Side-chain variants of a nanobody against a DjlA N-terminal domain-containing protein

A binder at this site must cover nonpolar side chains without leaving the charged groups among them unpaired. The target is a co-chaperone DjlA N-terminal domain-containing protein from Bacteroidales, and its mostly helical site mixes methionine, phenylalanine and aliphatic residues with acidic groups and an arginine. All structures and binding outcomes here are computed, and none has been measured.

Target sequence: MIQFTTYEKYAIVSVLTQIMNADGIVDPKEEEFMDNFFAEQDIKIADLENCRSMDELISQQIVMQMSVEKLKYVHSLFLSMAEVDGYLHPKEQAIINRLIKMAKMTKGISPYYSL

Starting nanobody (VHH) sequence: EVQLVESGGGVVQPGGSLRLSCAASGFSLQYYDLYWYRQAAGIERELIASINPVGSTKYVDSVKGRFTISRDNSENTMYLQMNSLRAEDTGLYYCARGYFILLPPNPGSEDDVDYWGQGTLVTVSS

In silico complex, binder last:
């Protein structure tokens, strides 16, 4: 099981929120996805204030600095959230694609390497 | 589908008590600010009680000490216990839900309500 640091957990939740809010529509299935992730990662209601207050760019930088193993996990996680209603909205996909591209660039990884 | 269904309204004598329920479906109550509003005839809908995700409560002065808002996350239900009821408490009582805790409030709105229930009628009369 992959172990995230406290700030990595906050950053992941912040990015998930950015994806959820990308088209201005909040789907109950997205809430259920978030609820399951909070339970899995032992994220409490009190922690959510820290997640909400984290700067979007800082949260993305934390994700981009994650290990390759962690990046593979969060890439799949972000796609699962974005596709929770059966449709991958262009704005959501753009957020995910940009983040993964920047993570590869930061690590000096081929743009064709599959994360 | 998001739904809020109020129940427990009715006719009660002054000094009596009622307990209103708000059953939620399609979302988990624990991640939202929750509200009770009431509306008397010819008057704007009034916020009377609120409870946030961490359990902090607020009340309008006219109901402090008489009304208690609570939630049961395992039953996905919010309650309003109304004691020492008065004629001026007569009206339609609505439960209401704010926005998901991680999302910003609706910009430019003085009202943080995202979904409304249909209301339950409370009549306090002799």
């Amino acid at each position: 099981m992959i172990q995230f640091t406290t700030y990595e957990k906050y950053a992941i939740v912040s990015v998930l929120t950015q994806i959820m809010n990308a088209d201005g529509i909040v789907d109950p299935k997205e809430e259920e996805f978030m609820d399951n992730f909070f339970a899995e990662q032992d994220i409490k209601i009190a922690d959510l204030e820290n997640c909400r207050s984290m700067d979007e760019l800082i949260s993305q930088q934390i994700v981009m600095q994650m290990s390759v193993e962690k990046l593979k996990y969060v890439h799949s996680l972000f796609l699962s959230m974005a596709e929770v209603d059966g449709y991958l909205h262009p704005k959501e996909q753009a957020i995910i694609n940009r983040l993964i591209k920047m993570a590869k660039m930061t690590k000096g990884i081929s743009p064709y390497y599959s994360l | 589908e998001v739904q809020l269904v109020e129940s427990g309204g009715g006719v009660v004598q002054p000094g009596g008590s009622l307990r209103l329920s708000c059953a939620a479906s399609g979302f988990s109550l624990q991640y939202y600010d929750l509200y009770w509003y009431r509306q008397a005839a010819g008057i704007e809908r009034e916020l009377i009680a609120s409870i946030n995700p961490v359990g902090s409560t607020k009340y309008v002065d006219s109901v402090k000490g008489r009304f208690t808002i609570s939630r049961d996350n395992s039953e996905n239900t919010m309650y309003l216990q109304m004691n020492s009821l008065r004629a001026e408490d007569t009206g339609l009582y609505y439960c209401a839900r704010g926005y998901f805790i991680l999302l910003p409030p609706n910009p430019g709105s003085e009202d943080d309500v995202d979904y409304w229930g249909q209301g339950t009628l409370v009549t306090v009369s002799s």

Numbering is sequential along each chain and follows no antibody scheme. The starting binder, the first lead, meets the target through its CDR1 and CDR3 loops.

Design 1. The binder with L103K is predicted to bind more avidly than the starting design. In CDR3, L103 lies against target T17, M20, N21 and V26, whereas lysine, in a shifted pose, forms a salt bridge with target E49, hydrogen-bonds to S53 and rests against R52. Binder D33 also gains a salt bridge with target R52, so the benefit may come from better charge pairing across the rearranged interface. L103K is carried forward.

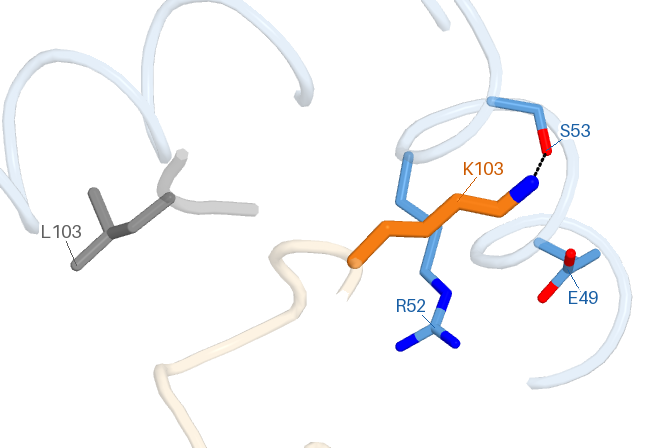
L103K beside target E49, R52 and S53 (blue), with the old side chain gray, the new one orange and the old binder laid onto the new pose. Each close-up shows one of several predicted models, with close polar atoms joined by dashes; the discussion ignores those that don't recur across predictions.

Design 2. Our model suggests that K103G hinders recognition relative to the current lead. Glycine gives up the bonds to target E49 and S53 and only grazes R52. Losing the charged side chain, and perhaps loosening the loop, plausibly explains the decline.

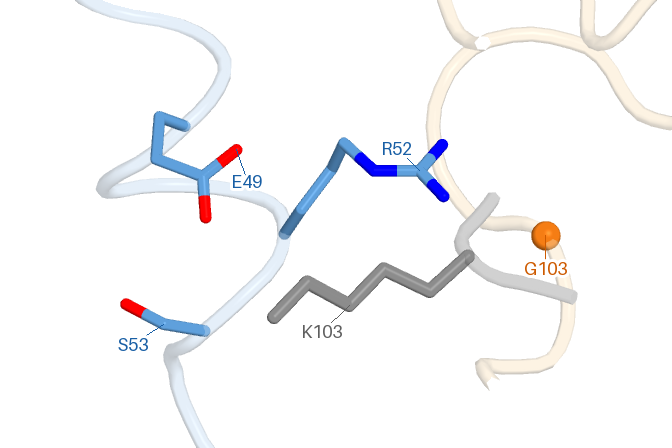
K103G with target E49, R52 and S53.

Design 3. Under Y32R/F100L/L102Q, predicted binding is far worse. In CDR1, R32 replaces a hydrogen bond to target E31 with salt bridges to E31 and D35, but the pose shifts and binder Y31 loses its hydrogen bond to D35. L100 leaves target T17, M20 and V26, which phenylalanine covers, while position 102 moves from target N21 to M20 and V26. The new charge pairs apparently cannot offset the disruption, although no single edit can be blamed.

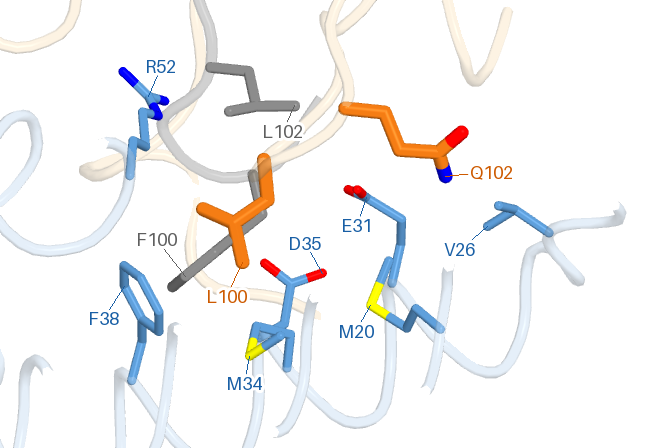
F100L/L102Q with target M20, V26, E31, M34 and F38, the old binder laid onto the new pose.

Design 4. For Y31R, the prediction is a large reduction in binding. This CDR1 tyrosine hydrogen-bonds to target D35 and lies against F38, I45 and L48; with arginine, the binder cannot be placed reliably. Arginine could in principle pair with the aspartate, but probably replaces the aromatic ring poorly among these nonpolar residues.

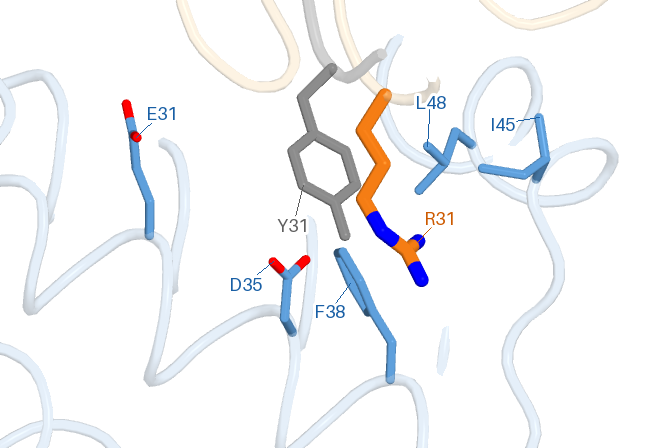
Y31R with target E31, D35, F38, I45 and L48.

Design 5. The binder with P104Q is expected to bind less avidly than the current lead. The CDR3 proline only brushes target R52, and glutamine makes no lasting contact. Binder I101 loses its backbone hydrogen bond to R52, suggesting that the rigid proline helps position its neighbours.

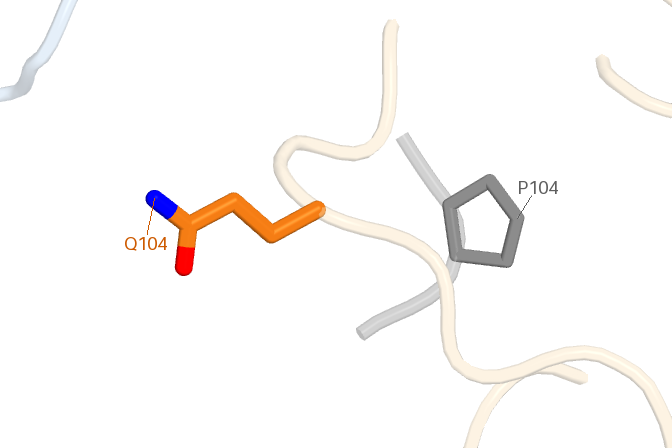
P104Q, with the old binder laid onto the new pose and no target residue near enough to draw.

Design 6. Our model suggests that I101Q severely hinders recognition. The CDR3 isoleucine nestles against target T17, F38 and L48, and the variant has no dependable binding orientation. A polar amide would likely shed water there without finding adequate hydrogen-bond partners.

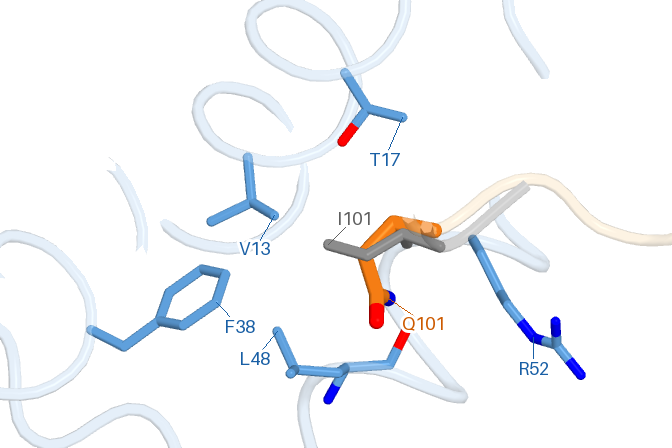
I101Q with target V13, T17, F38, L48 and R52.

Design 7. Under Q30D/F100R/K103L, modelled binding is far worse. In the current lead, Q30 touches target I45, F100 covers a patch including target M20, V26 and M34, and K103 pairs with target E49. The variant yields no credible complex. Placing charge on that largely nonpolar patch and undoing L103K may both contribute.

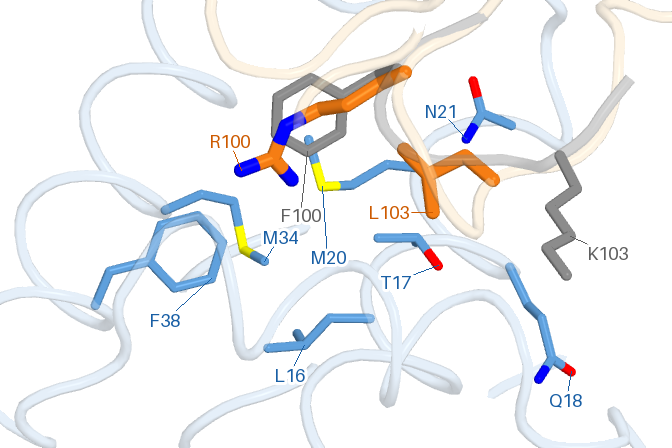
F100R/K103L with target T17, M20, N21, M34 and F38, the variant laid onto the earlier pose.

Design 8. For L102H, the prediction is essentially unchanged binding. Leucine rests against target N21, while histidine only skims N21, R52 and E56. Binder Y99 picks up contact with N21 as I101 loses its backbone bond to R52. Position 102 seems to allow some variation, but the current lead keeps leucine.

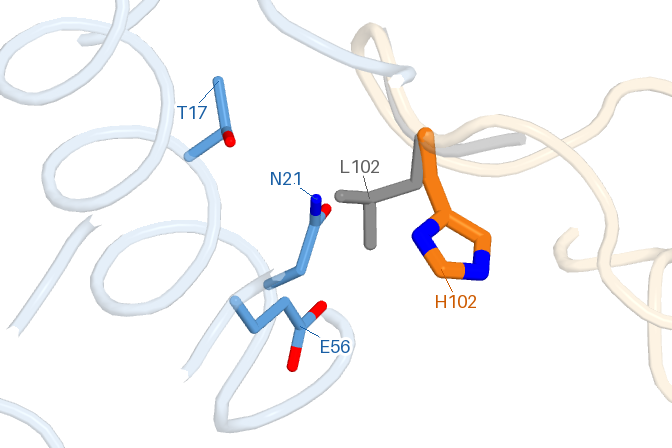
L102H with target T17, N21 and E56.

Design 9. The binder with P53L is predicted to bind more avidly than the current lead. Either residue at this CDR2 position lies against target R52, but with leucine, binder L102 gains a backbone hydrogen bond to that arginine. The larger nonpolar side chain may support the arginine's hydrocarbon stem and orient it toward CDR3. The current lead becomes P53L/L103K.

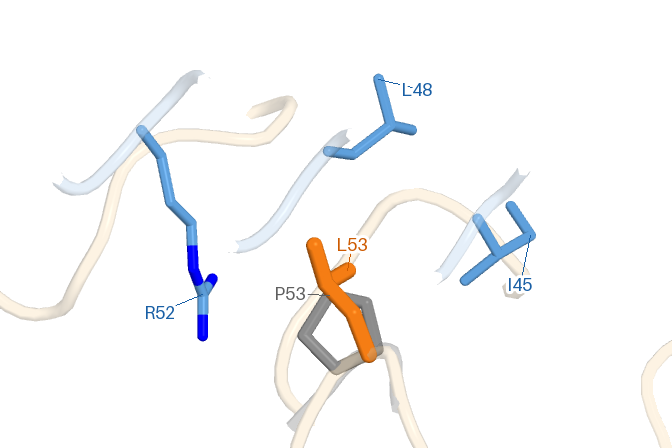
P53L with target I45, L48 and R52.

Design 10. Our model suggests that S28Y/Y31P/L102Y greatly hinders recognition. The original residues hydrogen-bond to target E31, D35 and R52, respectively, with S28 and L102 doing so through backbone contacts. The variant's placement is uncertain. Losing the Y31 ring and constraining CDR1 with proline is a plausible cause, though the edits are not separated.

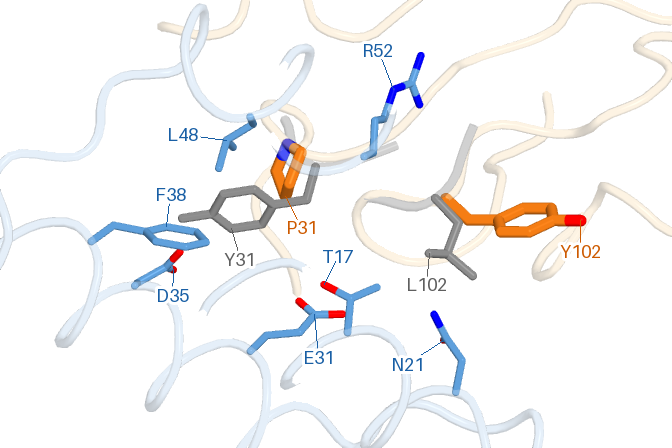
Y31P/L102Y with target T17, N21, D35, F38, L48 and R52.

Design 11. Under Y31M/F100L/L102Y, computed binding is far worse, and no reliable arrangement emerges. The binder loses the rings that cover target F38 and I45 (from Y31) and M20 and M34 (from F100), and gains bulk beside target N21. Methionine and leucine are nonpolar, so shape may matter as well as hydrophobicity, but L102Y could share responsibility.

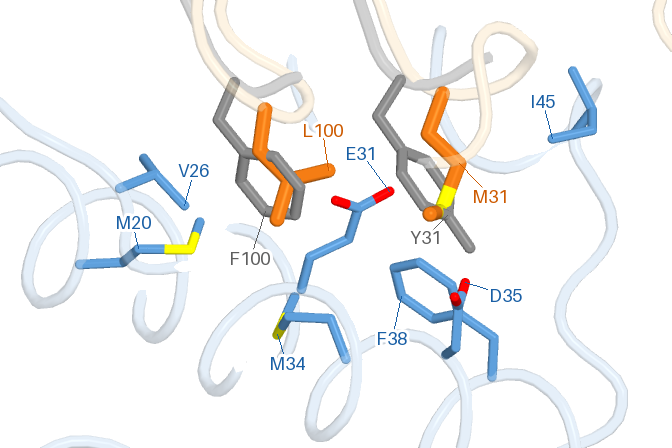
Y31M/F100L with target M20, V26, M34, D35, F38 and I45.

Design 12. For F27N/D33Q/F100V, the prediction is sharply reduced binding. In the current lead, F27 has only marginal contact with target E31, while D33 forms a salt bridge with target R52. Neutral glutamine cannot keep that charge pair, and valine has much less reach than F100. Any of these edits might contribute to the absence of a well-defined complex.

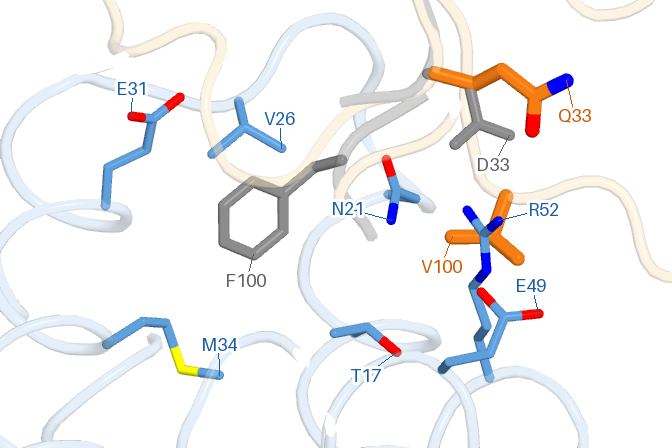
D33Q/F100V with target T17, V26, M34, E49 and R52, the variant laid onto the earlier pose.

Design 13. The binder with K103E is expected to bind far less avidly than the current lead. In that lead, K103 rests against target R52 and no longer shows its salt bridge with E49. Glutamate might seem suited to an arginine neighbour, yet the variant cannot be positioned with confidence. Repulsion from the nearby target E49 is one possible reason.

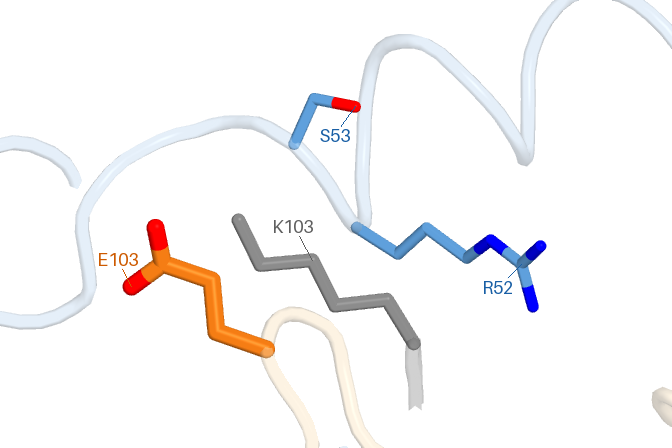
K103E with target R52 and S53, the variant laid onto the earlier pose.

Design 14. Our model suggests that L53N hinders recognition. Asparagine trades leucine's packing against target R52 for a hydrogen bond to it, while binder L102 loses its backbone bond to the same arginine. Together with the proline comparison, this suggests that ample nonpolar support serves better here than a direct polar contact.

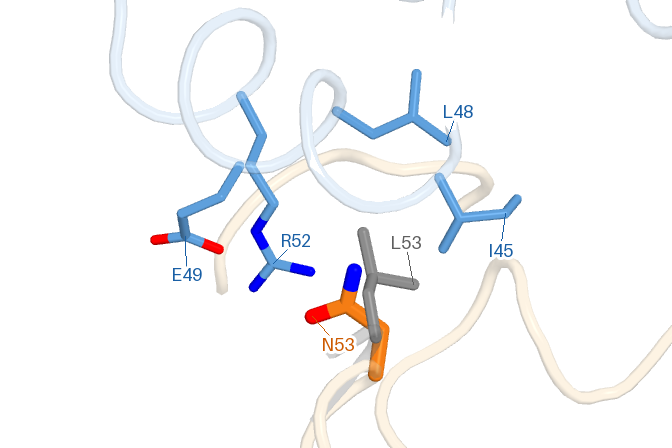
L53N with target I45, L48, E49 and R52.

Design 15. Under G26A/Q30K/N52T, predicted binding is better. In CDR1, K30 keeps glutamine's contact with target I45 and adds a salt bridge with D35. Binder positions 26 and 52 remain in only glancing contact with target P28 and R52, respectively. The salt bridge is an appealing explanation, but no variant isolates it. All three edits join the current lead.

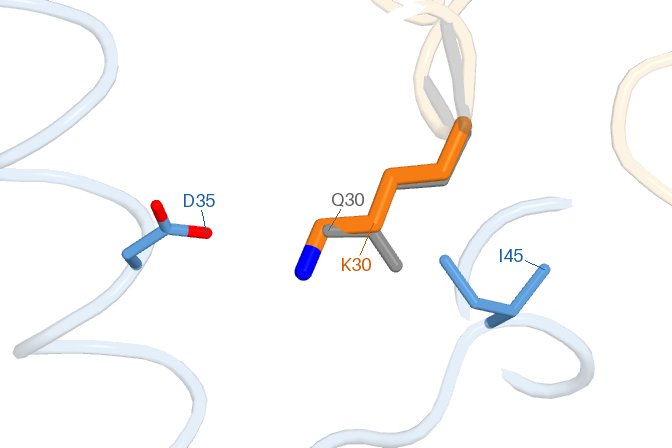
Q30K with target D35 and I45.

Design 16. For I101Y, the prediction is a large loss of binding. Isoleucine fits among target T17, F38 and L48, whereas tyrosine leaves the binder without a trustworthy placement. Since glutamine also fares badly, this space seems to need a side chain that is both compact and nonpolar.

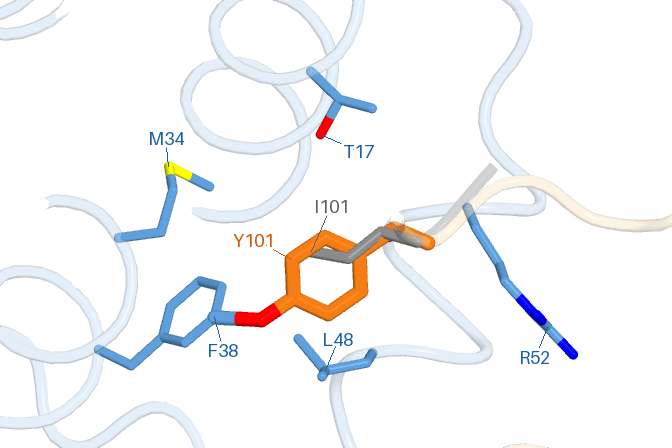
I101Y with target T17, M34, F38, L48 and R52.

The best design overall is design 15, which carries G26A/Q30K/N52T/P53L/L103K. It is predicted to bind far better than the start, and its interface is modelled with confidence.

Final sequence: EVQLVESGGGVVQPGGSLRLSCAASAFSLKYYDLYWYRQAAGIERELIASITLVGSTKYVDSVKGRFTISRDNSENTMYLQMNSLRAEDTGLYYCARGYFILKPPNPGSEDDVDYWGQGTLVTVSS

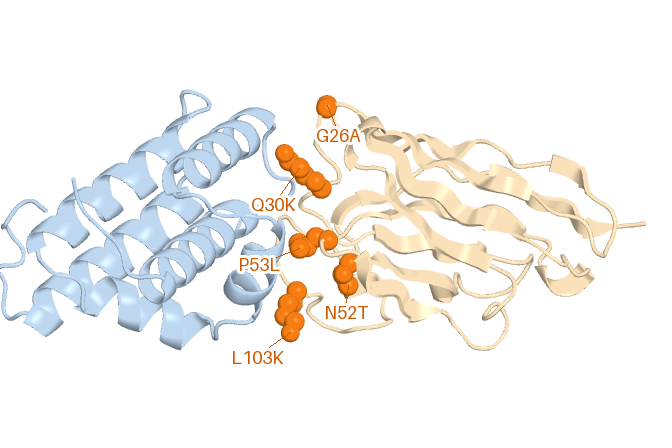
The final complex, with the target pale blue, the binder pale orange and side chains that differ from the start as orange spheres.

The predictions favor a largely nonpolar core built on binder Y31, F100 and I101. Position 31 suits an aromatic ring against target F38, I45 and L48 with a hydrogen bond to D35, and position 101 suits a compact aliphatic residue. Phenylalanine at 100 covers target M20, V26 and M34, although it is replaced only alongside other edits. Around this core, the favored binder holds target R52 with leucine at 53, aspartate at 33 and the CDR3 backbone, which P104 may help shape. Lysine is preferred at 103, and possibly at 30 beside target D35. The changes to avoid are arginine at 31, polarity or bulk at 101, a small polar residue at 53 and negative charge at 103.